Side-chain changes in a minibinder against NADH-quinone oxidoreductase subunit C

The target is NADH-quinone oxidoreductase subunit C from Desulfurococcaceae.

Target sequence: MSEAKNTDVEPSSIIRDIIVKEEFVKPNRRVFIIDRSKIREAISRLIKAYGETSIYISTIAGVDRIEQGLMELNYFISVLPRREVIVLRVQIPRVQPVIDTLIDIIPGVFAGESETFDLLGIQFNGNSFIKRGFFVPEDVTNKGVYPLRKDAKW

Starting minibinder sequence: MSKEEQAEFLRGLQRRLYKLILIGGKKLREAKERGEELPPMELHRFAHTLINYAAVLKVMKKYNVEPLEGLPIPEEIYEQFPEARKEIQ

The two are predicted to dock like this:
Amino acid sequence: MSEAKNTDVEPSSIIRDIIVKEEFVKPNRRVFIIDRSKIREAISRLIKAYGETSIYISTIAGVDRIEQGLMELNYFISVLPRREVIVLRVQIPRVQPVIDTLIDIIPGVFAGESETFDLLGIQFNGNSFIKRGFFVPEDVTNKGVYPLRKDAKW
Amino acid sequence: MSKEEQAEFLRGLQRRLYKLILIGGKKLREAKERGEELPPMELHRFAHTLINYAAVLKVMKKYNVEPLEGLPIPEEIYEQFPEARKEIQ
Repeated sequence: MSEAKNTDVEPSSIIRDIIVKEEFVKPNRRVFIIDRSKIREAISRLIKAYGETSIYISTIAGVDRIEQGLMELNYFISVLPRREVIVLRVQIPRVQPVIDTLIDIIPGVFAGESETFDLLGIQFNGNSFIKRGFFVPEDVTNKGVYPLRKDAKW
Repeated sequence: MSKEEQAEFLRGLQRRLYKLILIGGKKLREAKERGEELPPMELHRFAHTLINYAAVLKVMKKYNVEPLEGLPIPEEIYEQFPEARKEIQ
């Protein structure tokens, strides 16, 4: 009873105190910048507000911001009752590219977290089963190369 | 993490993803009964769930973890997503 789903509630109002900055990326994408320590709380609140089967992470997109010493992660979150996609963006130090896993909250991040680790070397704390070689051939993993890093040497 | 803990972790993921597959399958069946199609965002979520389920099975095989048995995927799901049949069966 107390877990009623409400399609009228905006995602930003649910996580407002967590949002560091909101950006609008043309033509129609709202991006909420969040500290990496808050990603689990943000997702958990959205699930609680909209329901366990109503929140889905379609893509985890990593970008190597080598010039700024950062890795940028973009979580594309579909809020199914609202037919809306929002982006939660976190920036993490490139020299310590670690963020908490979401695997215990949303099992559907398994492939996305694995892919991000394989391609960029971003570690998902608490998902100790992610191993290299899921998306990257053995010859690349044997060289210790993260192919989407801007300084990758093949 | 011990081998037993790793196996339980992977089996837990398999079961949780399987439940989401069954929820999606129910929605697909109900829409078909009404002469309707699922909305594109629902279909995309469903396909993505199947991809993750297959990924968990692949990892289980790589690390010699036996998948949970008795979790049949209803045939109408493979009819909707024929690529999933090869990856899951």

All structures and outcomes here are computed predictions, and none has been checked by experiment.

1. What happens when Q6N shortens a polar side chain in the binder's first helix? The change is expected to hurt, so the starting sequence remains the working design. Asn6 rests against the target's Phe129 just as Gln6 does, but in the second helix, binder Arg45 loses its hydrogen bond to the backbone of target Thr53. The shorter amide may seat the binder a little differently, though the local contacts do not explain the result.

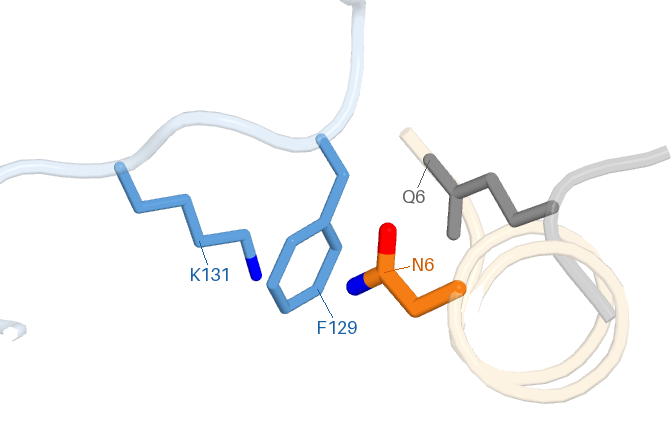
Q6N beside target Phe129 and Lys131, with the old side chain in gray, the new one in orange and target residues in blue. In every panel, a dashed line is a polar contact in that particular model; the discussion ignores those that don't recur across predictions.

2. How does the design fare with H48V in the second helix? It is expected to be a stronger binder, and Val48 joins the working design. Both histidine and valine lie against target Tyr56, but a compact nonpolar group may suit that ring better. Elsewhere, hydrogen bonds form from the backbone of binder Met41 to target Tyr56 and from binder Lys58 to the backbone of target Phe134, while binder Arg16 loses its bond to the backbone of target Ile103.

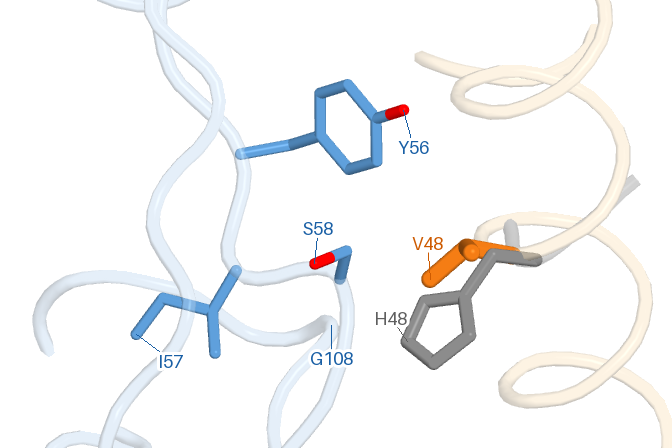
H48V with target Tyr56, Ile57, Ser58 and Gly108.

3. What does Y63K, a trade of ring for charge in the second helix, do? It is expected to weaken binding and is not kept. In the working design, binder Tyr63 leans on target Lys131. The new lysine touches target Phe129 but brings its positive charge close to Lys131, and repulsion is a likely cost. The hydrogen bond from binder Lys58 to the backbone of target Phe134 also disappears.

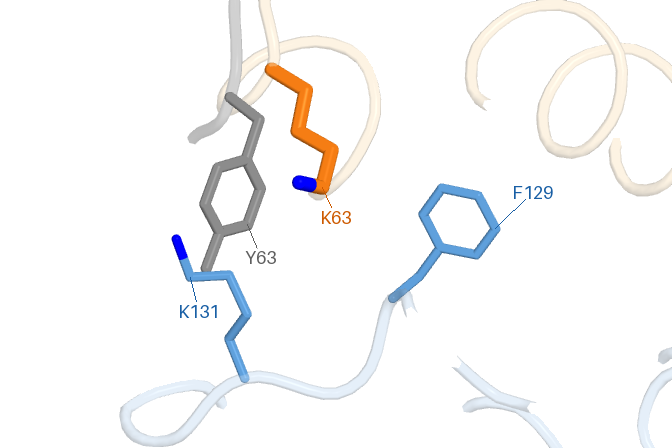
Y63K next to target Phe129 and Lys131.

4. What follows from R16H in the first helix? A far weaker binder is expected, so Arg16 stays. The arginine hydrogen-bonds to the backbone of target Asp104 and sits against target Pro107. Histidine keeps the proline contact but bonds to target Glu52 instead, and binder His44 stops packing against target Tyr56. Arginine's long reach to the target backbone probably provides an anchor that the shorter side chain cannot replace.

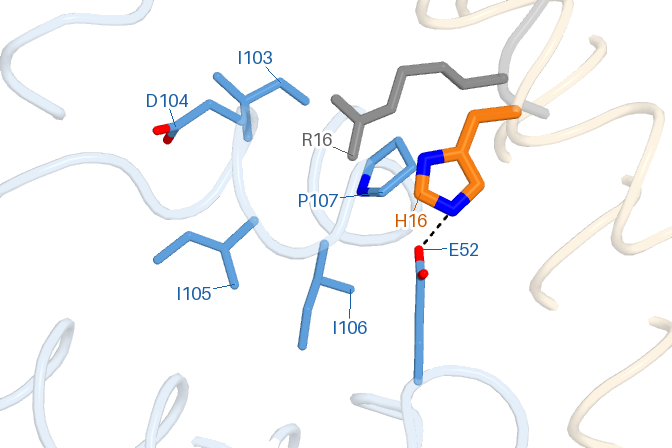
R16H with target Glu52 and the stretch from Ile103 to Pro107.

5. Does K62Y, in the second helix, help or hurt? It is expected to help, and Tyr62 is carried forward with Val48. Binder Lys62 only grazes target Arg132 and Gly133, whereas tyrosine settles against target Lys131. A neutral ring can cover a lysine's hydrocarbon stem without adding charge to this basic stretch. That may outweigh the packing lost between binder His44, Ala55 and Val56 and target Tyr56, Phe134 and Phe110, respectively.

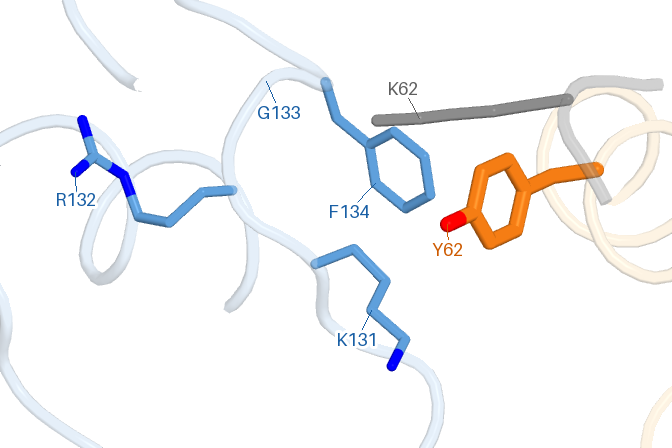
K62Y alongside target Lys131, Arg132, Gly133 and Phe134.

6. What is the effect of H44I, which makes a second-helix position nonpolar? Binding is expected to stay about the same, and the working design keeps His44. The histidine hydrogen-bonds to target Tyr56 and touches target Ser58, while isoleucine simply packs against Tyr56. Nonpolar contact with the ring seems to make up for the polar interaction, which suggests that this particular hydrogen bond is replaceable.

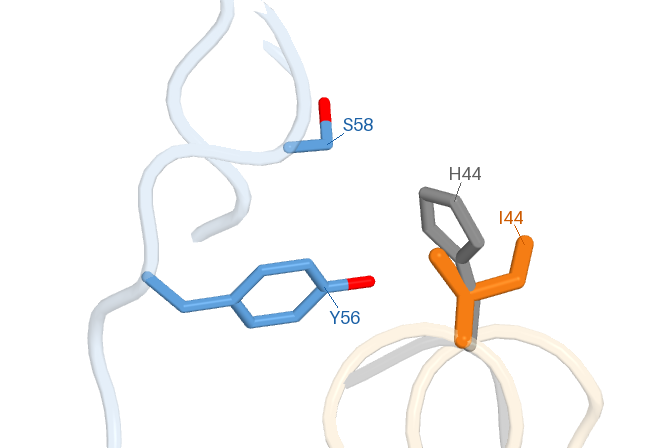
H44I near target Tyr56 and Ser58.

7. How does the design respond to N52R, midway along the second helix? This change is expected to hurt greatly and is dropped. Binder Asn52 nestles against target Gly108 and hydrogen-bonds to the backbone of target Gly108, Phe110 and Ala111. With arginine, the binder cannot be placed reliably on the target, so its contacts are unknown. A long, charged side chain is probably a poor fit where a small amide approaches the main chain so closely.

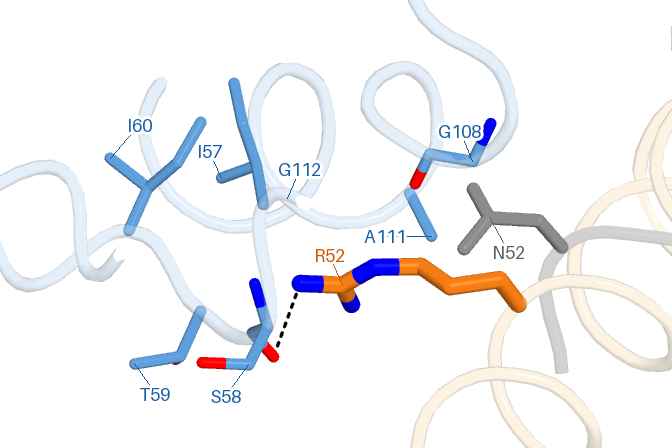
N52R with target Ile57 to Ile60, Gly108, Ala111 and Gly112.

8. What comes of V48M, a longer nonpolar side chain in the second helix? The variant is expected to be a weaker binder, leaving Val48 in place. Valine sits against target Tyr56, but methionine only brushes that ring and target Ser58. New packing between binder Lys58 and target Phe134 does not make up the difference. Since valine outdoes both histidine and methionine, a short, branched shape seems to matter here beyond nonpolar character alone.

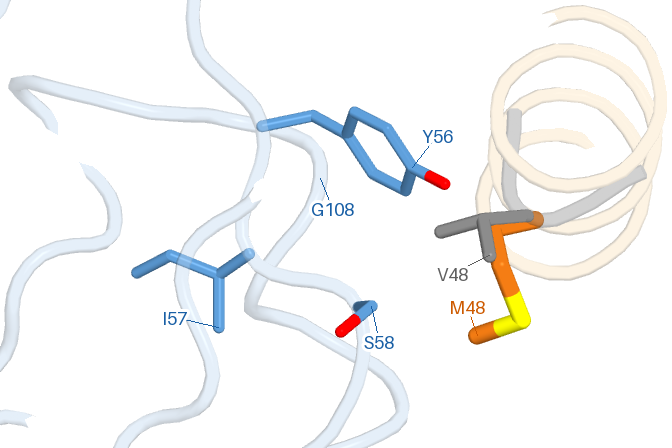
V48M beside target Tyr56, Ile57, Ser58 and Gly108.

9. N52Q keeps the amide in the second helix and lengthens it by one carbon; what is the result? The design is expected to be a much weaker binder, and Asn52 is retained. Glutamine still touches target Gly108 and bonds to its backbone, but the bonds to the backbone of target Phe110 and Ala111 are gone. Binder Met41 also loses its backbone bond to target Tyr56 and its contact with target Ser78, and binder His44 leaves target Ser58. The amide apparently needs asparagine's exact reach.

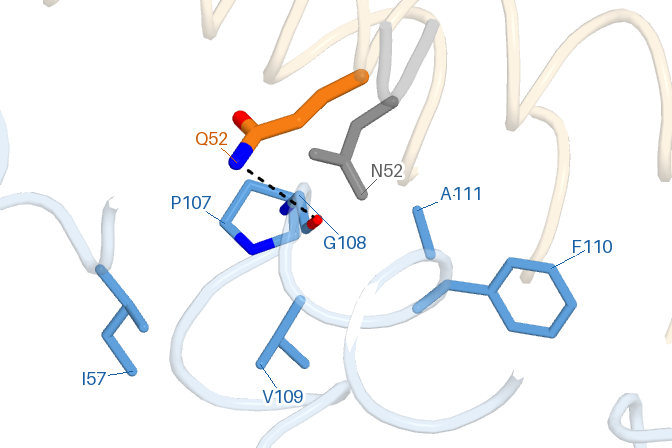
N52Q with target Ile57 and the stretch from Pro107 to Ala111.

10. What about N52L, which puts a nonpolar side chain of similar size at the same position? It is expected to hurt severely, so the working design is unchanged. The prediction gives no dependable arrangement of the complex. Leucine's side chain cannot make asparagine's hydrogen bonds to the backbone of target Gly108, Phe110 and Ala111. Taken with the arginine and glutamine variants, this suggests that the site needs both short length and hydrogen-bonding ability.

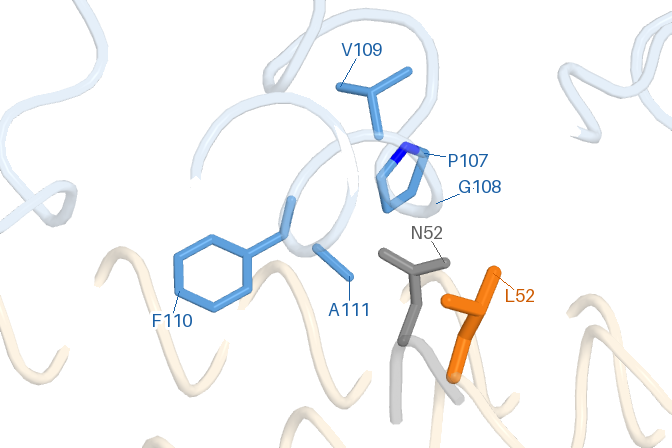
N52L near target Pro107, Gly108, Val109, Phe110 and Ala111.

11. How does L17R in the first helix affect the design? Far weaker binding is expected, and Leu17 remains. The leucine lies against target Pro107, whose ring offers a small nonpolar surface. The arginine variant has no trustworthy bound structure from which to read new contacts. A reasonable inference is that it removes a hydrophobic contact and puts a charge where shedding water is costly.

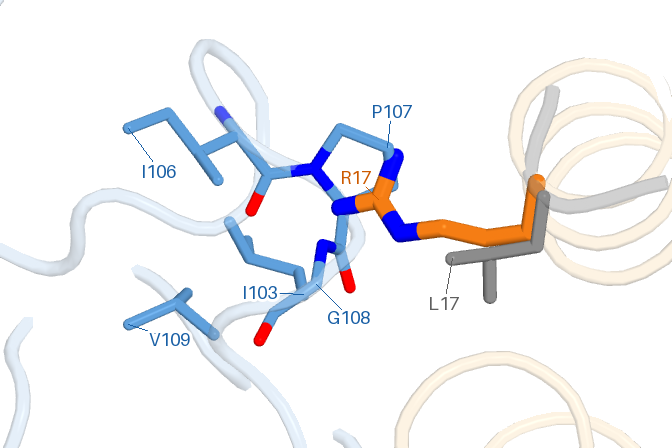
L17R laid onto the earlier design's pose, with target Ile103 and Ile106 to Val109.

12. What happens when L20A trims a side chain further along the first helix? The change is expected to make little difference and is not carried forward. Binder Leu20 only skims target Thr53, and alanine makes no lasting contact with the target. Binder Val59 also slips off target Phe129 without an evident penalty. Position 20 probably lies at the rim of the interface, where the leucine contributes little.

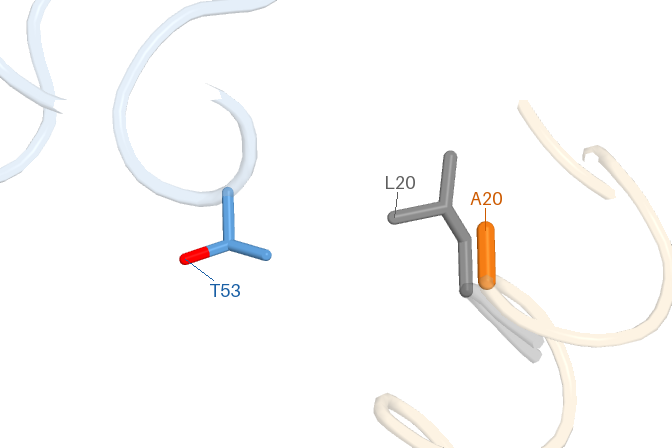
L20A next to target Thr53.

13. What does L10D, an acidic residue in the first helix, bring? It is expected to make a far weaker binder, so Leu10 is kept. The leucine packs against the ring of target Phe129, whereas with aspartate the binder's placement becomes too uncertain to describe. A short, charged side chain that favors water is likely a poor partner for this aromatic surface.

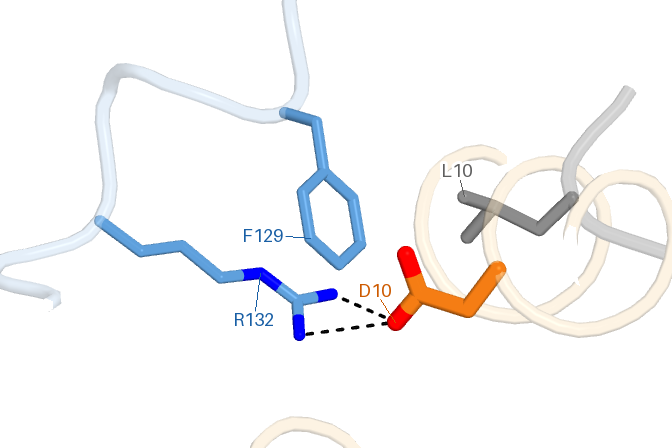
L10D with target Phe129 and Arg132.

14. How does the design fare when A55F swaps a methyl group for a bulky aromatic in the second helix? The change is expected to help greatly, and Phe55 joins Val48 and Tyr62 in the working design. Alanine touches only target Phe110, while phenylalanine also reaches target Ala111, Ser114, Phe134 and Phe135. The ring appears to fill a largely aromatic hollow. Binder Leu13 and Val56 regain contact with target Phe110, as does binder His44 with target Tyr56, although binder Val59 parts from target Phe129.

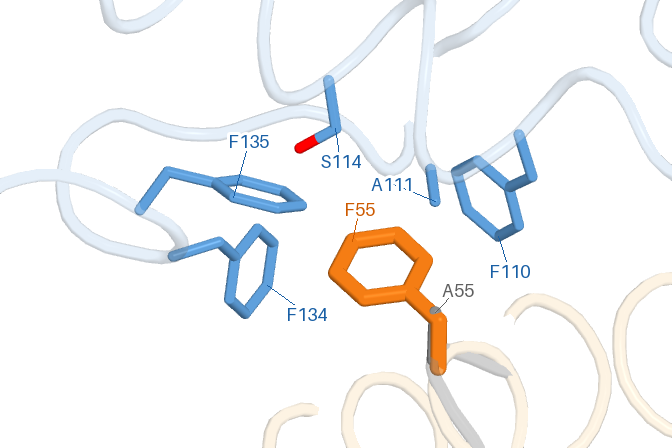
A55F among target Phe110, Ala111, Ser114, Phe134 and Phe135.

15. What if F55R puts a different large side chain at that position? A much weaker binder is expected, and Phe55 stays. Of the ring's partners, arginine keeps only target Phe110. Binder Leu13 and Val56 lose their hold on that same residue, and binder Lys58 no longer bonds to the backbone of target Phe134. Size alone seems insufficient, as a hollow lined with phenylalanines probably favors a nonpolar ring over a flexible, charged chain.

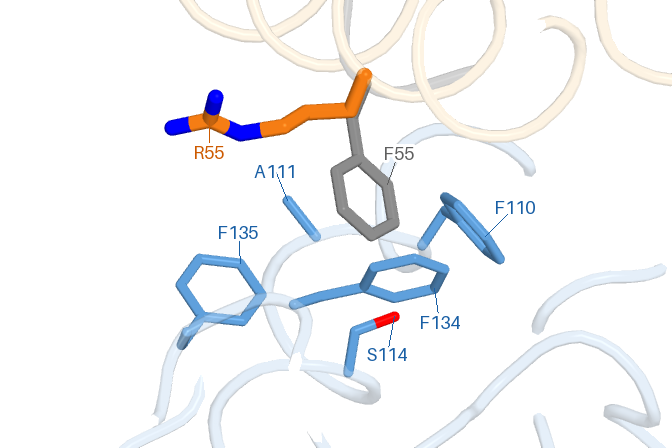
F55R among target Phe110, Ala111, Ser114, Phe134 and Phe135.

16. Does L10F, which adds an aromatic ring to the first helix, help or hurt? It is expected to hurt, so the working design retains Leu10. Phenylalanine keeps leucine's contact with target Phe129 and adds target Phe110, which binder Phe9 now touches too. Binder Arg16 gains contact with target Asp104 and trades its bond to the backbone of target Ile105 for one to Ile103. Meanwhile binder His44 and Arg45 lose packing against target Ser58 and Leu80, respectively. These mixed contacts do not settle the cause, but the larger ring may shift how both helices sit.

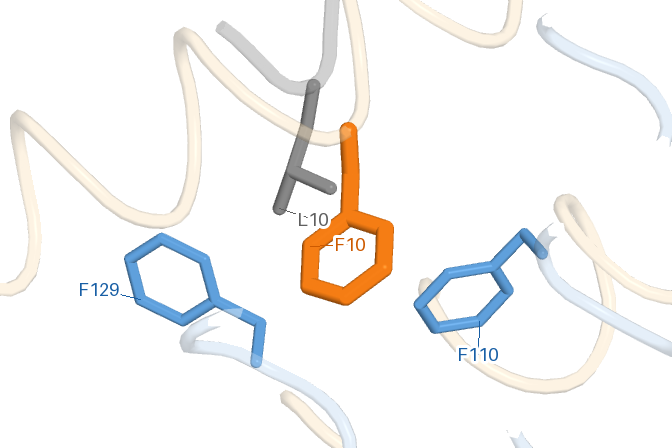
L10F beside target Phe110 and Phe129.

The best design overall carries H48V, K62Y and A55F. It is expected to be a far stronger binder than the starting design, and its interface is predicted with confidence.

Final sequence: MSKEEQAEFLRGLQRRLYKLILIGGKKLREAKERGEELPPMELHRFAVTLINYAFVLKVMKYYNVEPLEGLPIPEEIYEQFPEARKEIQ

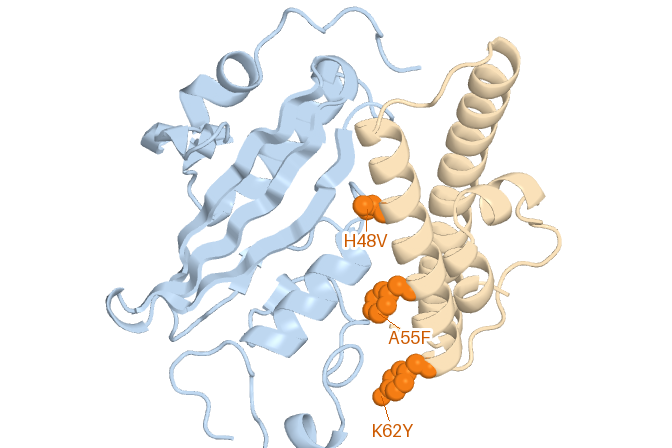
The whole final complex, with the target in pale blue, the binder in pale orange and the side chains that differ from the start as orange spheres.

Against this target, the predictions favor a second helix that pairs precise backbone hydrogen bonding with aromatic packing. Binder position 52 calls for asparagine, which engages the backbone of target Gly108, Phe110 and Ala111, and position 55 does best with phenylalanine among target Phe110, Phe134 and Phe135. A compact valine at binder position 48 suits target Tyr56, and tyrosines at 62 and 63 suit the target loop around Phe129 and Lys131. In the first helix, they favor leucines at 10 and 17, facing target Phe129 and Pro107, and an arginine at 16 that reaches the backbone of target Asp104 and Ile105.

Binder positions 44 and 20 look more forgiving, accepting isoleucine and alanine, respectively. The predictions weigh against charged side chains at the nonpolar positions 10, 17 and 55, lysine near target Lys131, histidine at 16, and every replacement tried for Asn52. Extra bulk is favored where the target appears to have room, as at binder position 55, but is expected to hurt at 10 and 48, where smaller side chains already fit.